Substitutions in a minibinder against the putative transcriptional regulator YusO

The target was YusO, a putative HTH-type transcriptional regulator from Actinomycetes.

Target sequence, possibly one domain of the protein: MTNPRGREPERVPESDPSDLLTHATRGLRRRWAASLEPWGLAPHEARALRVISDSDGARLSDIAAHLRIAPRSATEVVDALQEKSLVERTPDPTDRRAVLAVPTDTGRALAEEIGAARLQVSRDYFSRLEPQEQDQLAALLHRLIAD

Starting minibinder: MKRKKLARKYSKEFEKEAKKWMKEEGISKSIYIQMVMFHNEVLRNPELVGSKKALKKLKKKLKKFKKEGVSPKVLKKFAKAVKRHARKVKKELQ

Here is the predicted structure of the unmutated complex.
């Protein structure tokens, strides 16, 4: 007489909040990345361009810190943006040993369009929820990220 | 590097021309950005100037802008400016 008690394999149910949040986040990020397609920008290039444009110039070290990437990676991103003529390098007027990445006129215009597109993509994504449901979701997420 | 300096010089000239088209011919900000970025892409590859591949890319871009409502006048100016700047960069790098 035996009564085997095997444990079920660990399952990740479709209603699991961590799986759902991960999936929703990946979907939103995919849509943000797709919105860059008209301009042929990689997501990290778009992020850097917005930082540079928002501050009207940034040191490469500040770009690296803001994006949480290595200094070499920040150099490569600024090189790519400069190749596309979206930024220029100029000496920092407060420290001649430092170099600033500053936006060109086209770089500023593109940063604005990217910001507008990101907002619209986000609005469209969350429009699947009623406004009250969006408020409820924001409140729940806030409780999760609060210290 | 000499290529990057030349590319930036002609990018500035093109930005000035395309801003004028935006003001005078009413092209959208989105079209302006796309035109500048395409122009700068061509200048990154001056060795391809005059090739079948480069011509095909230009024709495809012109068709897209036409579908988006860019006038034949502006399309002609755009194509001419891209070709003129690409030839200048190619010549000056020799």
């Amino acid at each position: 007489m035996t009564n085997p008690r095997g444990r079920e394999p660990e399952r990740v149910p479709e209603s699991d909040p961590s799986d759902l949040l991960t999936h929703a986040t990946r979907g939103l990020r995919r849509r943000w990345a797709a919105s860059l397609e008209p301009w042929g920008l990689a997501p990290h290039e778009a992020r850097a361009l917005r930082v540079i444009s928002d501050s009207d110039g940034a040191r490469l070290s500040d770009i690296a810190a803001h994006l949480r990437i290595a200094p070499r990676s920040a150099t490569e991103v600024v090189d790519a943006l400069q190749e596309k003529s979206l930024v220029e390098r100029t000496p920092d007027p407060t420290d001649r040993r430092a170099v600033l990445a500053v936006p060109t006129d086209t770089g500023r215009a593109l940063a604005e369009e990217i910001g507008a597109a990101r907002l619209q993509v986000s609005r469209d994504y969350f429009s699947r929820l009623e406004p009250q449901e969006q408020d409820q979701l924001a409140a729940l997420l806030h409780r999760l990220i609060a210290d | 590097m000499k290529r990057k300096k030349l590319a930036r010089k002609y990018s500035k000239e093109f930005e000035k021309e395309a801003k004028k088209w935006m003001k005078e011919e009413g092209i959208s900000k989105s079209i302006y950005i796309q035109m500048v970025m395409f122009h700068n892409e061509v200048l990154r590859n001056p060795e391809l100037v005059g090739s079948k591949k480069a011509l095909k890319k230009l024709k495809k871009k012109l068709k897209k802008f036409k579908k988006e409502g860019v006038s034949p006048k502006v399309l002609k100016k755009f194509a001419k400016a891209v070709k003129r700047h690409a030839r200048k960069v190619k010549k000056e790098l020799q």

Nothing was tested at the bench, so all structures and effects on binding described here are a model's predictions.

Round 1. The binder's first helix received K to Y at position 4, and its second helix I to H at position 33. K4 had formed a salt bridge with the target's E83, while I33 had rested against the target's A109, L110 and E113. Compared with the starting design, predicted binding was far weaker. The variant could not be placed on the target with confidence. A polar histidine may have suited the largely nonpolar patch poorly, but the loss of lysine's charge could also have contributed. The starting design remained the current lead.

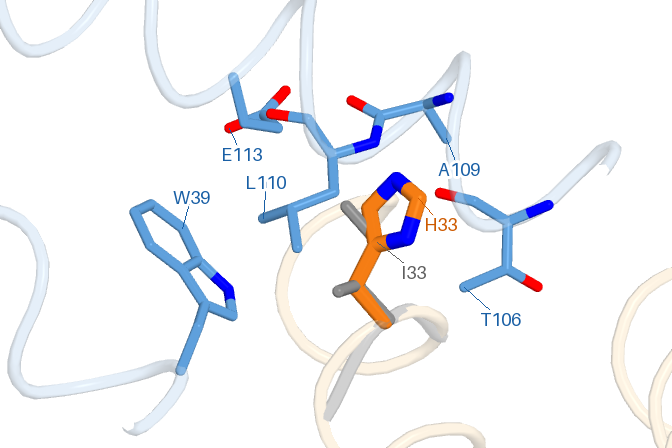
I to H at position 33, overlaid on the earlier design's pose near the target's W39, A109 and L110, with the old side chain gray, the new one orange and target residues blue. The close-ups each come from a single predicted structure, whose polar contacts are dashed; the text follows the consensus of the predictions, so the two can differ.

Round 2. The substitutions were K to I at position 12 and M to Q at position 37. K12, in the first helix, had paired with the target's E88, and M37, in the second, had lain against the target's W39 and L110. Together they likely disfavored complex formation. I12 made no lasting contact. Q37 stayed against W39 and hydrogen-bonded to its backbone, but no longer reached L110. That bond apparently did not make up for a lost salt bridge and reduced hydrophobic packing, and neither substitution was kept.

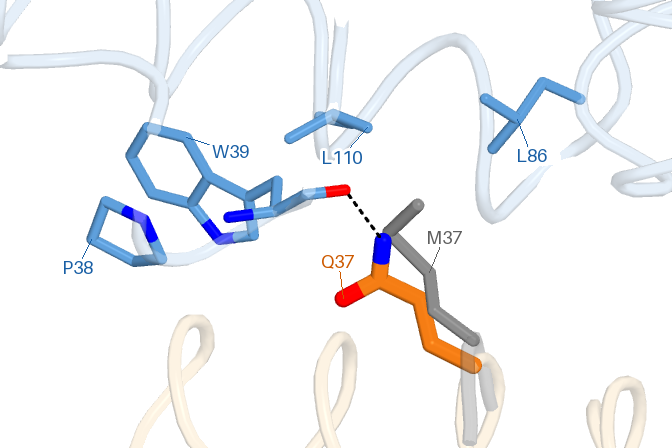
M to Q at position 37, with the target's P38, W39, L86 and L110.

Round 3. R to L at position 3 was combined with M to F at position 37. R3, near the start of the first helix, had formed a salt bridge with the target's E83, and M37 had touched the target's W39 and L110. The pair was worth a look, because it left predicted binding about where it was. L3 had no stable partner, whereas F37 kept methionine's contacts and added the target's L86. Elsewhere, the binder's K4 and Y32 gained packing, but its R8 lost a salt bridge to the target's E88 and its R44 lost a hydrogen bond. Gains and losses may have cancelled, and the current lead stood.

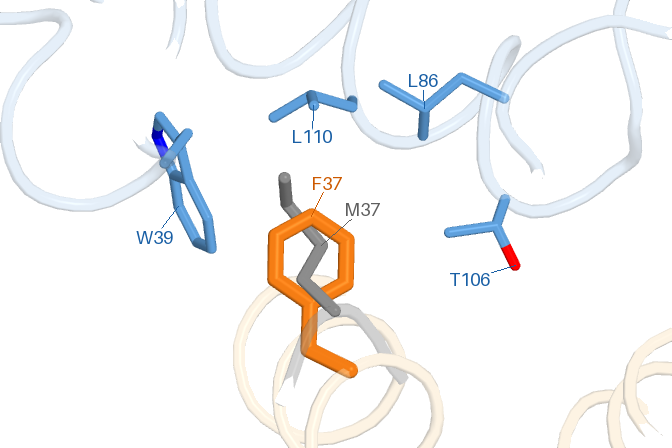
M to F at position 37, among the target's W39, L86, T106 and L110.

Round 4. Next came E to L at position 15 and R to I at position 44. E15, in the first helix, had hydrogen-bonded to the side chain and backbone of the target's T106, despite lying near the negative D105. R44, in the second helix, had leaned on the target's E83 and hydrogen-bonded to its backbone. Against the current lead, modelled binding was much weaker, and no reliable arrangement of the complex emerged. Neither leucine nor isoleucine can make side-chain hydrogen bonds, so polar anchors were probably lost on both helices. The variant was dropped.

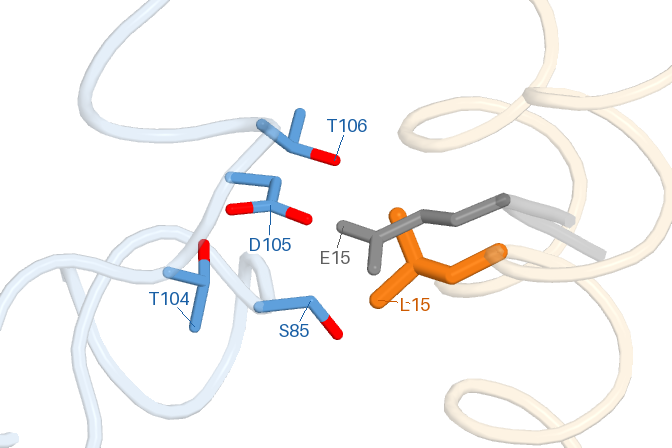
E to L at position 15, beside the target's S85, T104, D105 and T106.

Round 5. This round paired R to K at position 8 with I to W at position 33. R8, in the first helix, had lain against the target's E88 and T104 and formed a salt bridge with E88. I33 had covered the target's A109, L110 and E113. The substitutions likely disfavored complex formation to a large degree, and the binder's position became uncertain. Lysine preserved the positive charge, while tryptophan added considerable bulk, so crowding at position 33 was a plausible cause, though the effects could not be separated. Neither was retained.

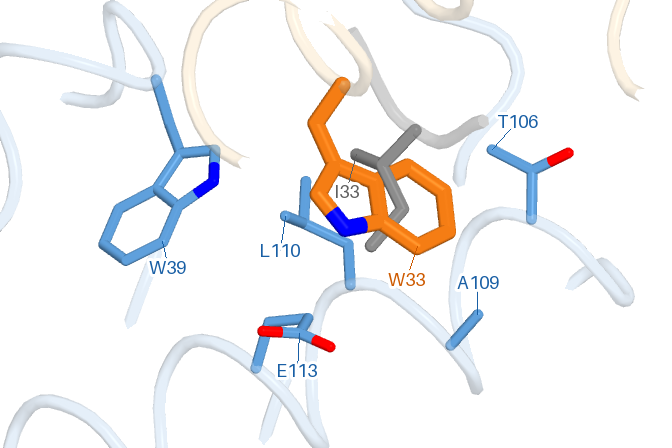
I to W at position 33, facing the target's W39, T106, A109, L110 and E113.

Round 6. K to Y at position 12 accompanied M to V at position 37, replacing the salt-bridge partner of the target's E88 and the side chain lying on the target's W39 and L110. This pair merited a look, because it was predicted to impair binding severely. The model offered no trustworthy pose. Tyrosine lacks the positive charge, and valine, although hydrophobic, may have been too short to reach where methionine or phenylalanine had. The current lead was unchanged.

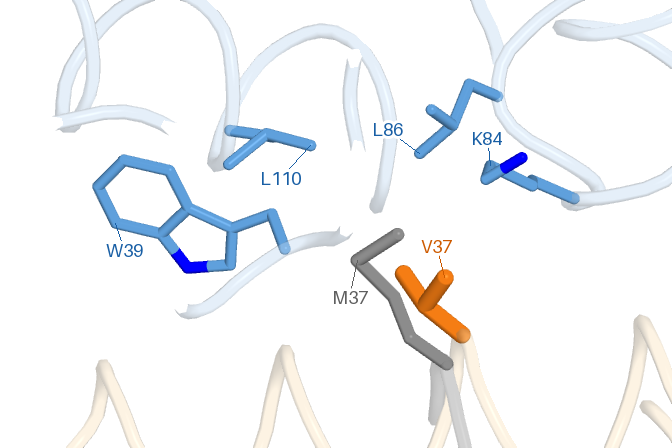
M to V at position 37, with the target's W39, K84, L86 and L110.

Round 7. The substitutions were E to D at position 15 and, again, M to F at position 37. E15 had supplied hydrogen bonds to the target's T106, and M37 had contacted the target's W39 and L110. Relative to the current lead, predicted binding was far weaker, with no dependable placement of the binder. Since F37 had been tolerated in round 3, suspicion fell on D15. Aspartate has the same charge as glutamate but is one carbon shorter, which may have put T106 out of reach. The pair was discarded.

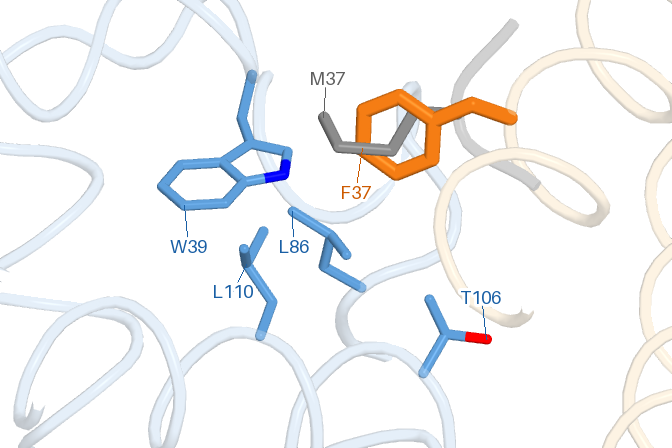
M to F at position 37, shown with the target's W39, L86, T106 and L110.

Round 8. Both substitutions lay in the first helix: K to R at position 12 and E to L at position 15. The old residues had engaged the target's E88 and T106, through a salt bridge and hydrogen bonds respectively. The combination likely disfavored complex formation, and it yielded no well-defined pose. Arginine could in principle still have paired with E88, so the simpler inference was that E15 was missed, as in rounds 4 and 7. The current lead was retained.

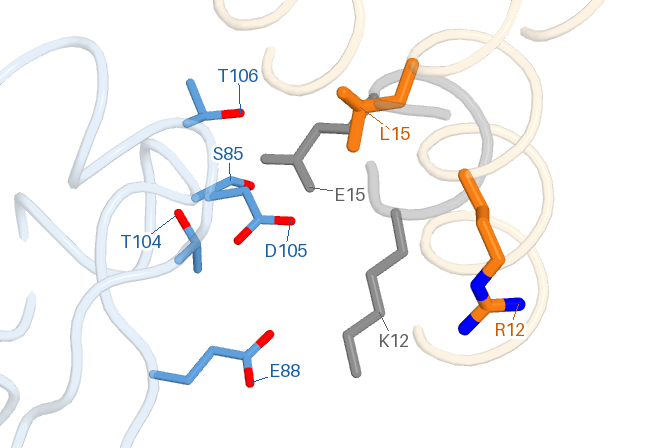
E to L at position 15 and K to R at position 12, near the target's S85, E88, T104, D105 and T106.

Round 9. K to E at position 19 was joined by I to P at position 33. K19, in the first helix, had rested on the target's D105 and formed a salt bridge with it, while I33 had sat on the target's A109, L110 and E113. The pair deserved a look, because it sharply reduced computed binding. How the variant would sit on the target was unclear. Proline lacks the backbone NH that a helix needs and may have distorted the second helix, while E19 brought a like charge toward D105. Neither was carried forward.

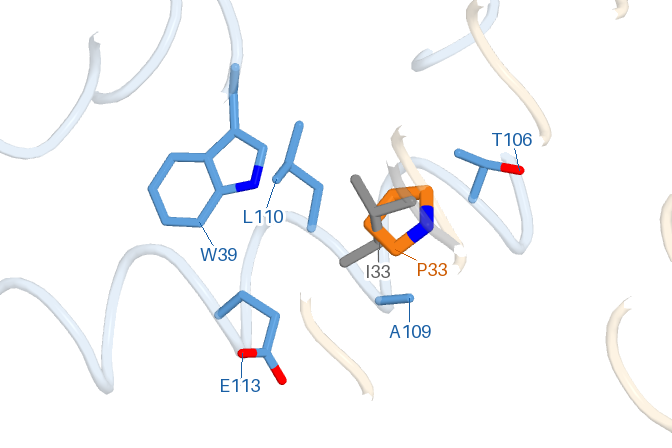
I to P at position 33, with the target's W39, T106, A109, L110 and E113.

Round 10. The binder received K to E at position 12 and I to V at position 33. K12 had paired with the target's E88, and I33 had spanned the target's A109, L110 and E113. Versus the current lead, predicted binding was weaker. E12 now placed a negative charge near E88, and V33 held on to A109 and L110 but lost E113. The binder's R8 also left the target's T104. Repulsion and reduced packing probably both played a part, and the variant was set aside.

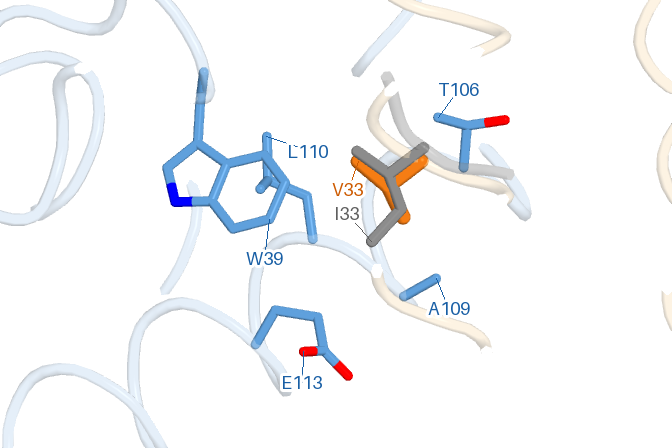
I to V at position 33, opposite the target's W39, T106, A109, L110 and E113.

Round 11. Y to F at position 32 and Q to R at position 34 both fell in the second helix. Y32 had hydrogen-bonded to the target's T106, and Q34 had only grazed the target's P38 and W39. These substitutions likely favored complex formation. F32 settled against the target's A109, R34 lay against W39, and the binder's N40 came into contact with the target's S85. Phenylalanine may have suited the small nonpolar A109, and arginine's long chain and flat charged group often sit well on tryptophan. Neither could be credited alone, and both entered the new current lead.

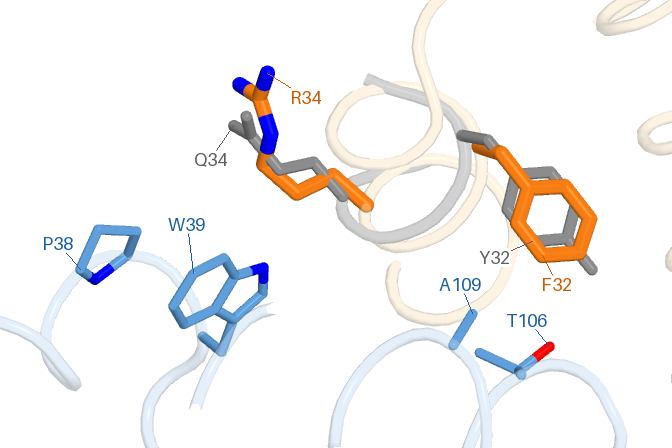
Y to F at position 32 and Q to R at position 34, with the target's P38, W39, T106 and A109.

Round 12. I to V at position 31, in the second helix, came with K to M at position 61, in the third. Neither old residue had touched the target consistently. The pair was worth a look, because it hardly moved predicted binding. The new side chains also stayed clear of the target, which probably explained the small effect, although the binder's N40 lost its contact with the target's S85. The current lead stayed as it was.

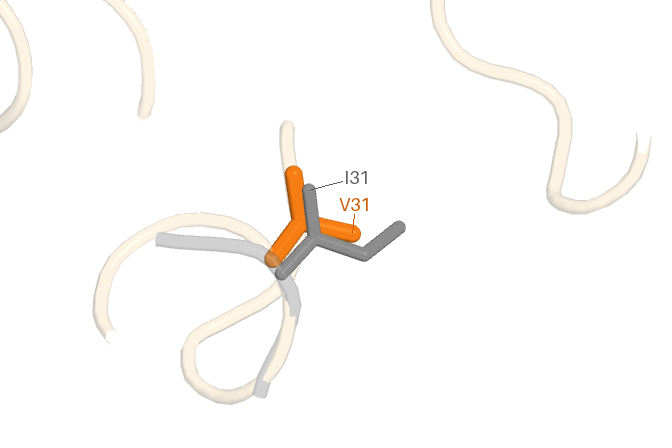
I to V at position 31, with no target residue near enough to be drawn.

Round 13. The substitutions were K to F at position 19 and V to L at position 36. K19 had formed a salt bridge with the target's D105, and V36, in the second helix, had nestled against the target's T106. Set against the current lead, modelled binding was far weaker, and the complex had no convincing pose. Leucine may have been too large for the space beside T106, or phenylalanine may have fitted poorly beside the charged D105. Both were rejected.

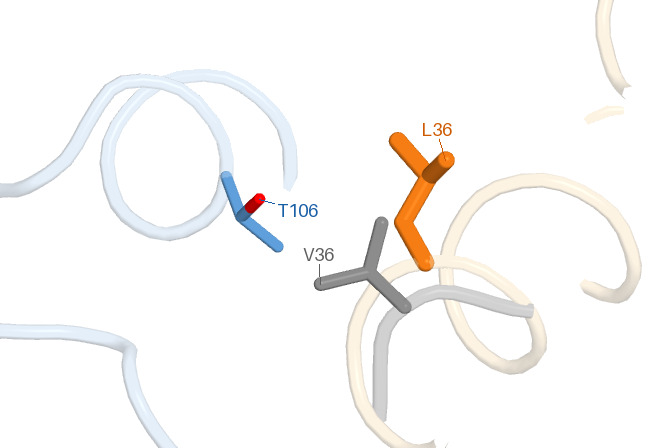
V to L at position 36, next to the target's T106.

Round 14. K to E at position 19 returned, this time with F to W at position 32. K19 had paired with the target's D105, and F32 had rested on the target's A109. The combination likely left complex formation about unaffected. E19 had no regular partner, W32 covered both A109 and the target's T106, and the binder's K29 stopped packing against the target's E113. Either the K19 salt bridge mattered little or the larger ring offset its loss. This made proline the likelier cause in round 9, and it cast some suspicion on L36 in round 13. The current lead was kept.

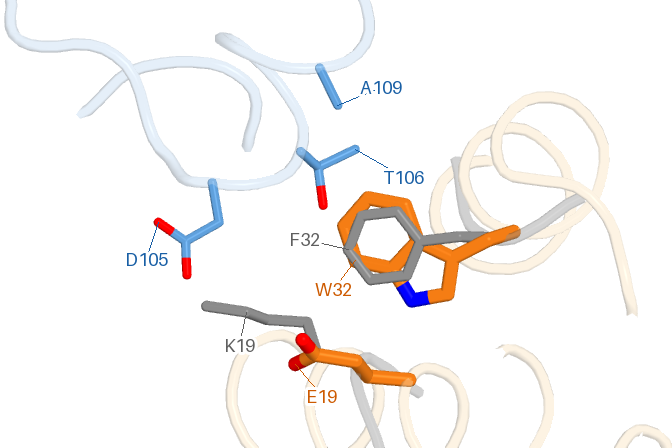
F to W at position 32 and K to E at position 19, with the target's D105, T106 and A109.

Round 15. R to K at position 8 was paired with K to R at position 29. R8 had lain against the target's E88 in a salt bridge. K29, early in the second helix, had touched the target's A109 and E113 and paired with its E112. These swaps repaid a look, because they impaired predicted binding despite conserving charge. Both new residues kept their salt bridges, but K8 lost the packing on E88 and R29 lost E113. Although the binder's R34 and M37 gained packing, its K12 lost the salt bridge to E88 and its E15 lost the bond to the target's T106 backbone. The altered shapes may have shifted the first helix, and the pair was not adopted.

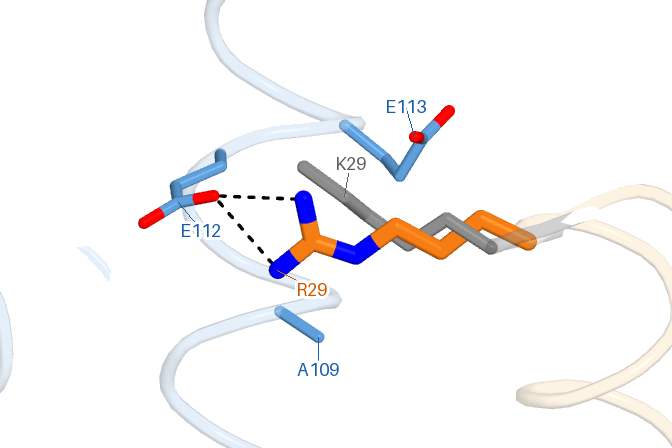
K to R at position 29, near the target's A109, E112 and E113.

Round 16. The second helix received K to L at position 29 and F to I at position 32. K29 had engaged the target's A109, E112 and E113, and F32 had shared A109. Next to the current lead, computed binding was much weaker. L29 retained only A109, I32 made no persistent contact, and the binder's E15 lost its bond to the target's T106 backbone. Leucine could not pair with the acidic residues, and isoleucine apparently lacked the reach of the aromatic side chains tried at position 32. Neither was kept.

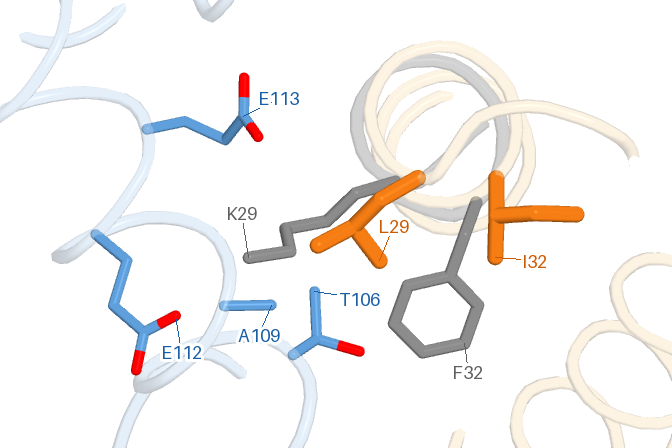
K to L at position 29 and F to I at position 32, with the target's T106, A109, E112 and E113.

Round 17. N to A at position 40 and R to N at position 44 lay a turn apart in the second helix. N40 had touched the target's S85, while R44 had leaned on the target's E83 and hydrogen-bonded to its backbone. The pair likely favored complex formation by a wide margin. A40 now met the target's K84, and N44 preserved arginine's interactions with E83. The binder's S11 gained a hydrogen bond to S85, its R8 reached the target's Q82, and its I33 traded the target's E113 for T106. Smaller side chains may have let both helices settle closer, though their separate contributions were unknown. Both substitutions joined the current lead.

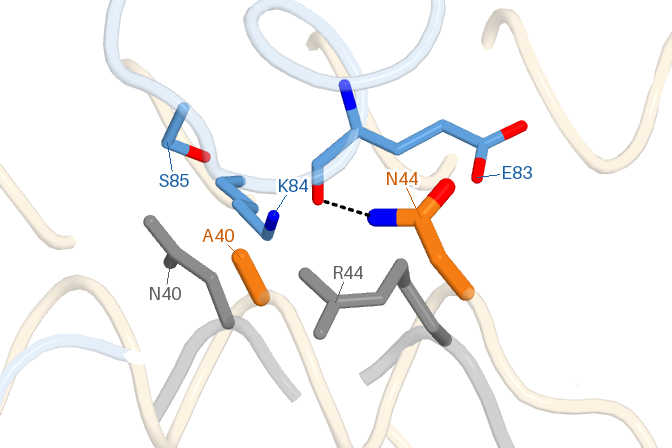
N to A at position 40 and R to N at position 44, beside the target's E83, K84 and S85.

The best design overall came from round 17 and carried Y to F at position 32, Q to R at position 34, N to A at position 40 and R to N at position 44. It was predicted to bind far better than the starting design, with a confidently modelled interface.

Final minibinder: MKRKKLARKYSKEFEKEAKKWMKEEGISKSIFIRMVMFHAEVLNNPELVGSKKALKKLKKKLKKFKKEGVSPKVLKKFAKAVKRHARKVKKELQ

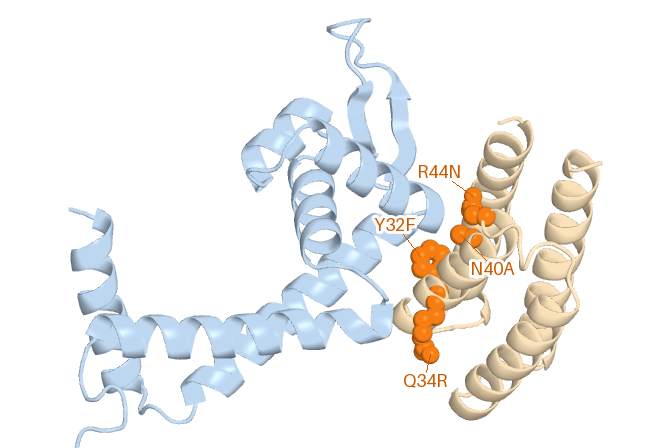
The whole final complex, with the target pale blue, the binder pale orange and the side chains that differ from the start as orange spheres.

Because substitutions always came in pairs, the preferences at single positions remained inferences. On the binder's second helix, the predictions favored a hydrophobic core: isoleucine at 33 against the target's W39, T106, A109 and L110, valine at 36 against T106, and methionine or perhaps phenylalanine at 37 against L86 and L110. Around it, they favored an aromatic ring at 32, arginine at 34 on the target's W39, alanine at 40 beside K84, and asparagine at 44 bonded to the E83 backbone.

Among the polar contacts, the predictions favored glutamate at binder position 15 for the target's T106, lysine at 12 for E88, and lysine at 29 for E112 and E113. R8 and S11 of the binder added contacts to the target's Q82 and S85, while the charges at binder positions 3 and 19 appeared more negotiable. The predictions argued against shortening or removing E15, removing the positive charge at 12 or 29, placing a short or polar residue at 37, or putting a polar, bulky or helix-breaking residue at 33.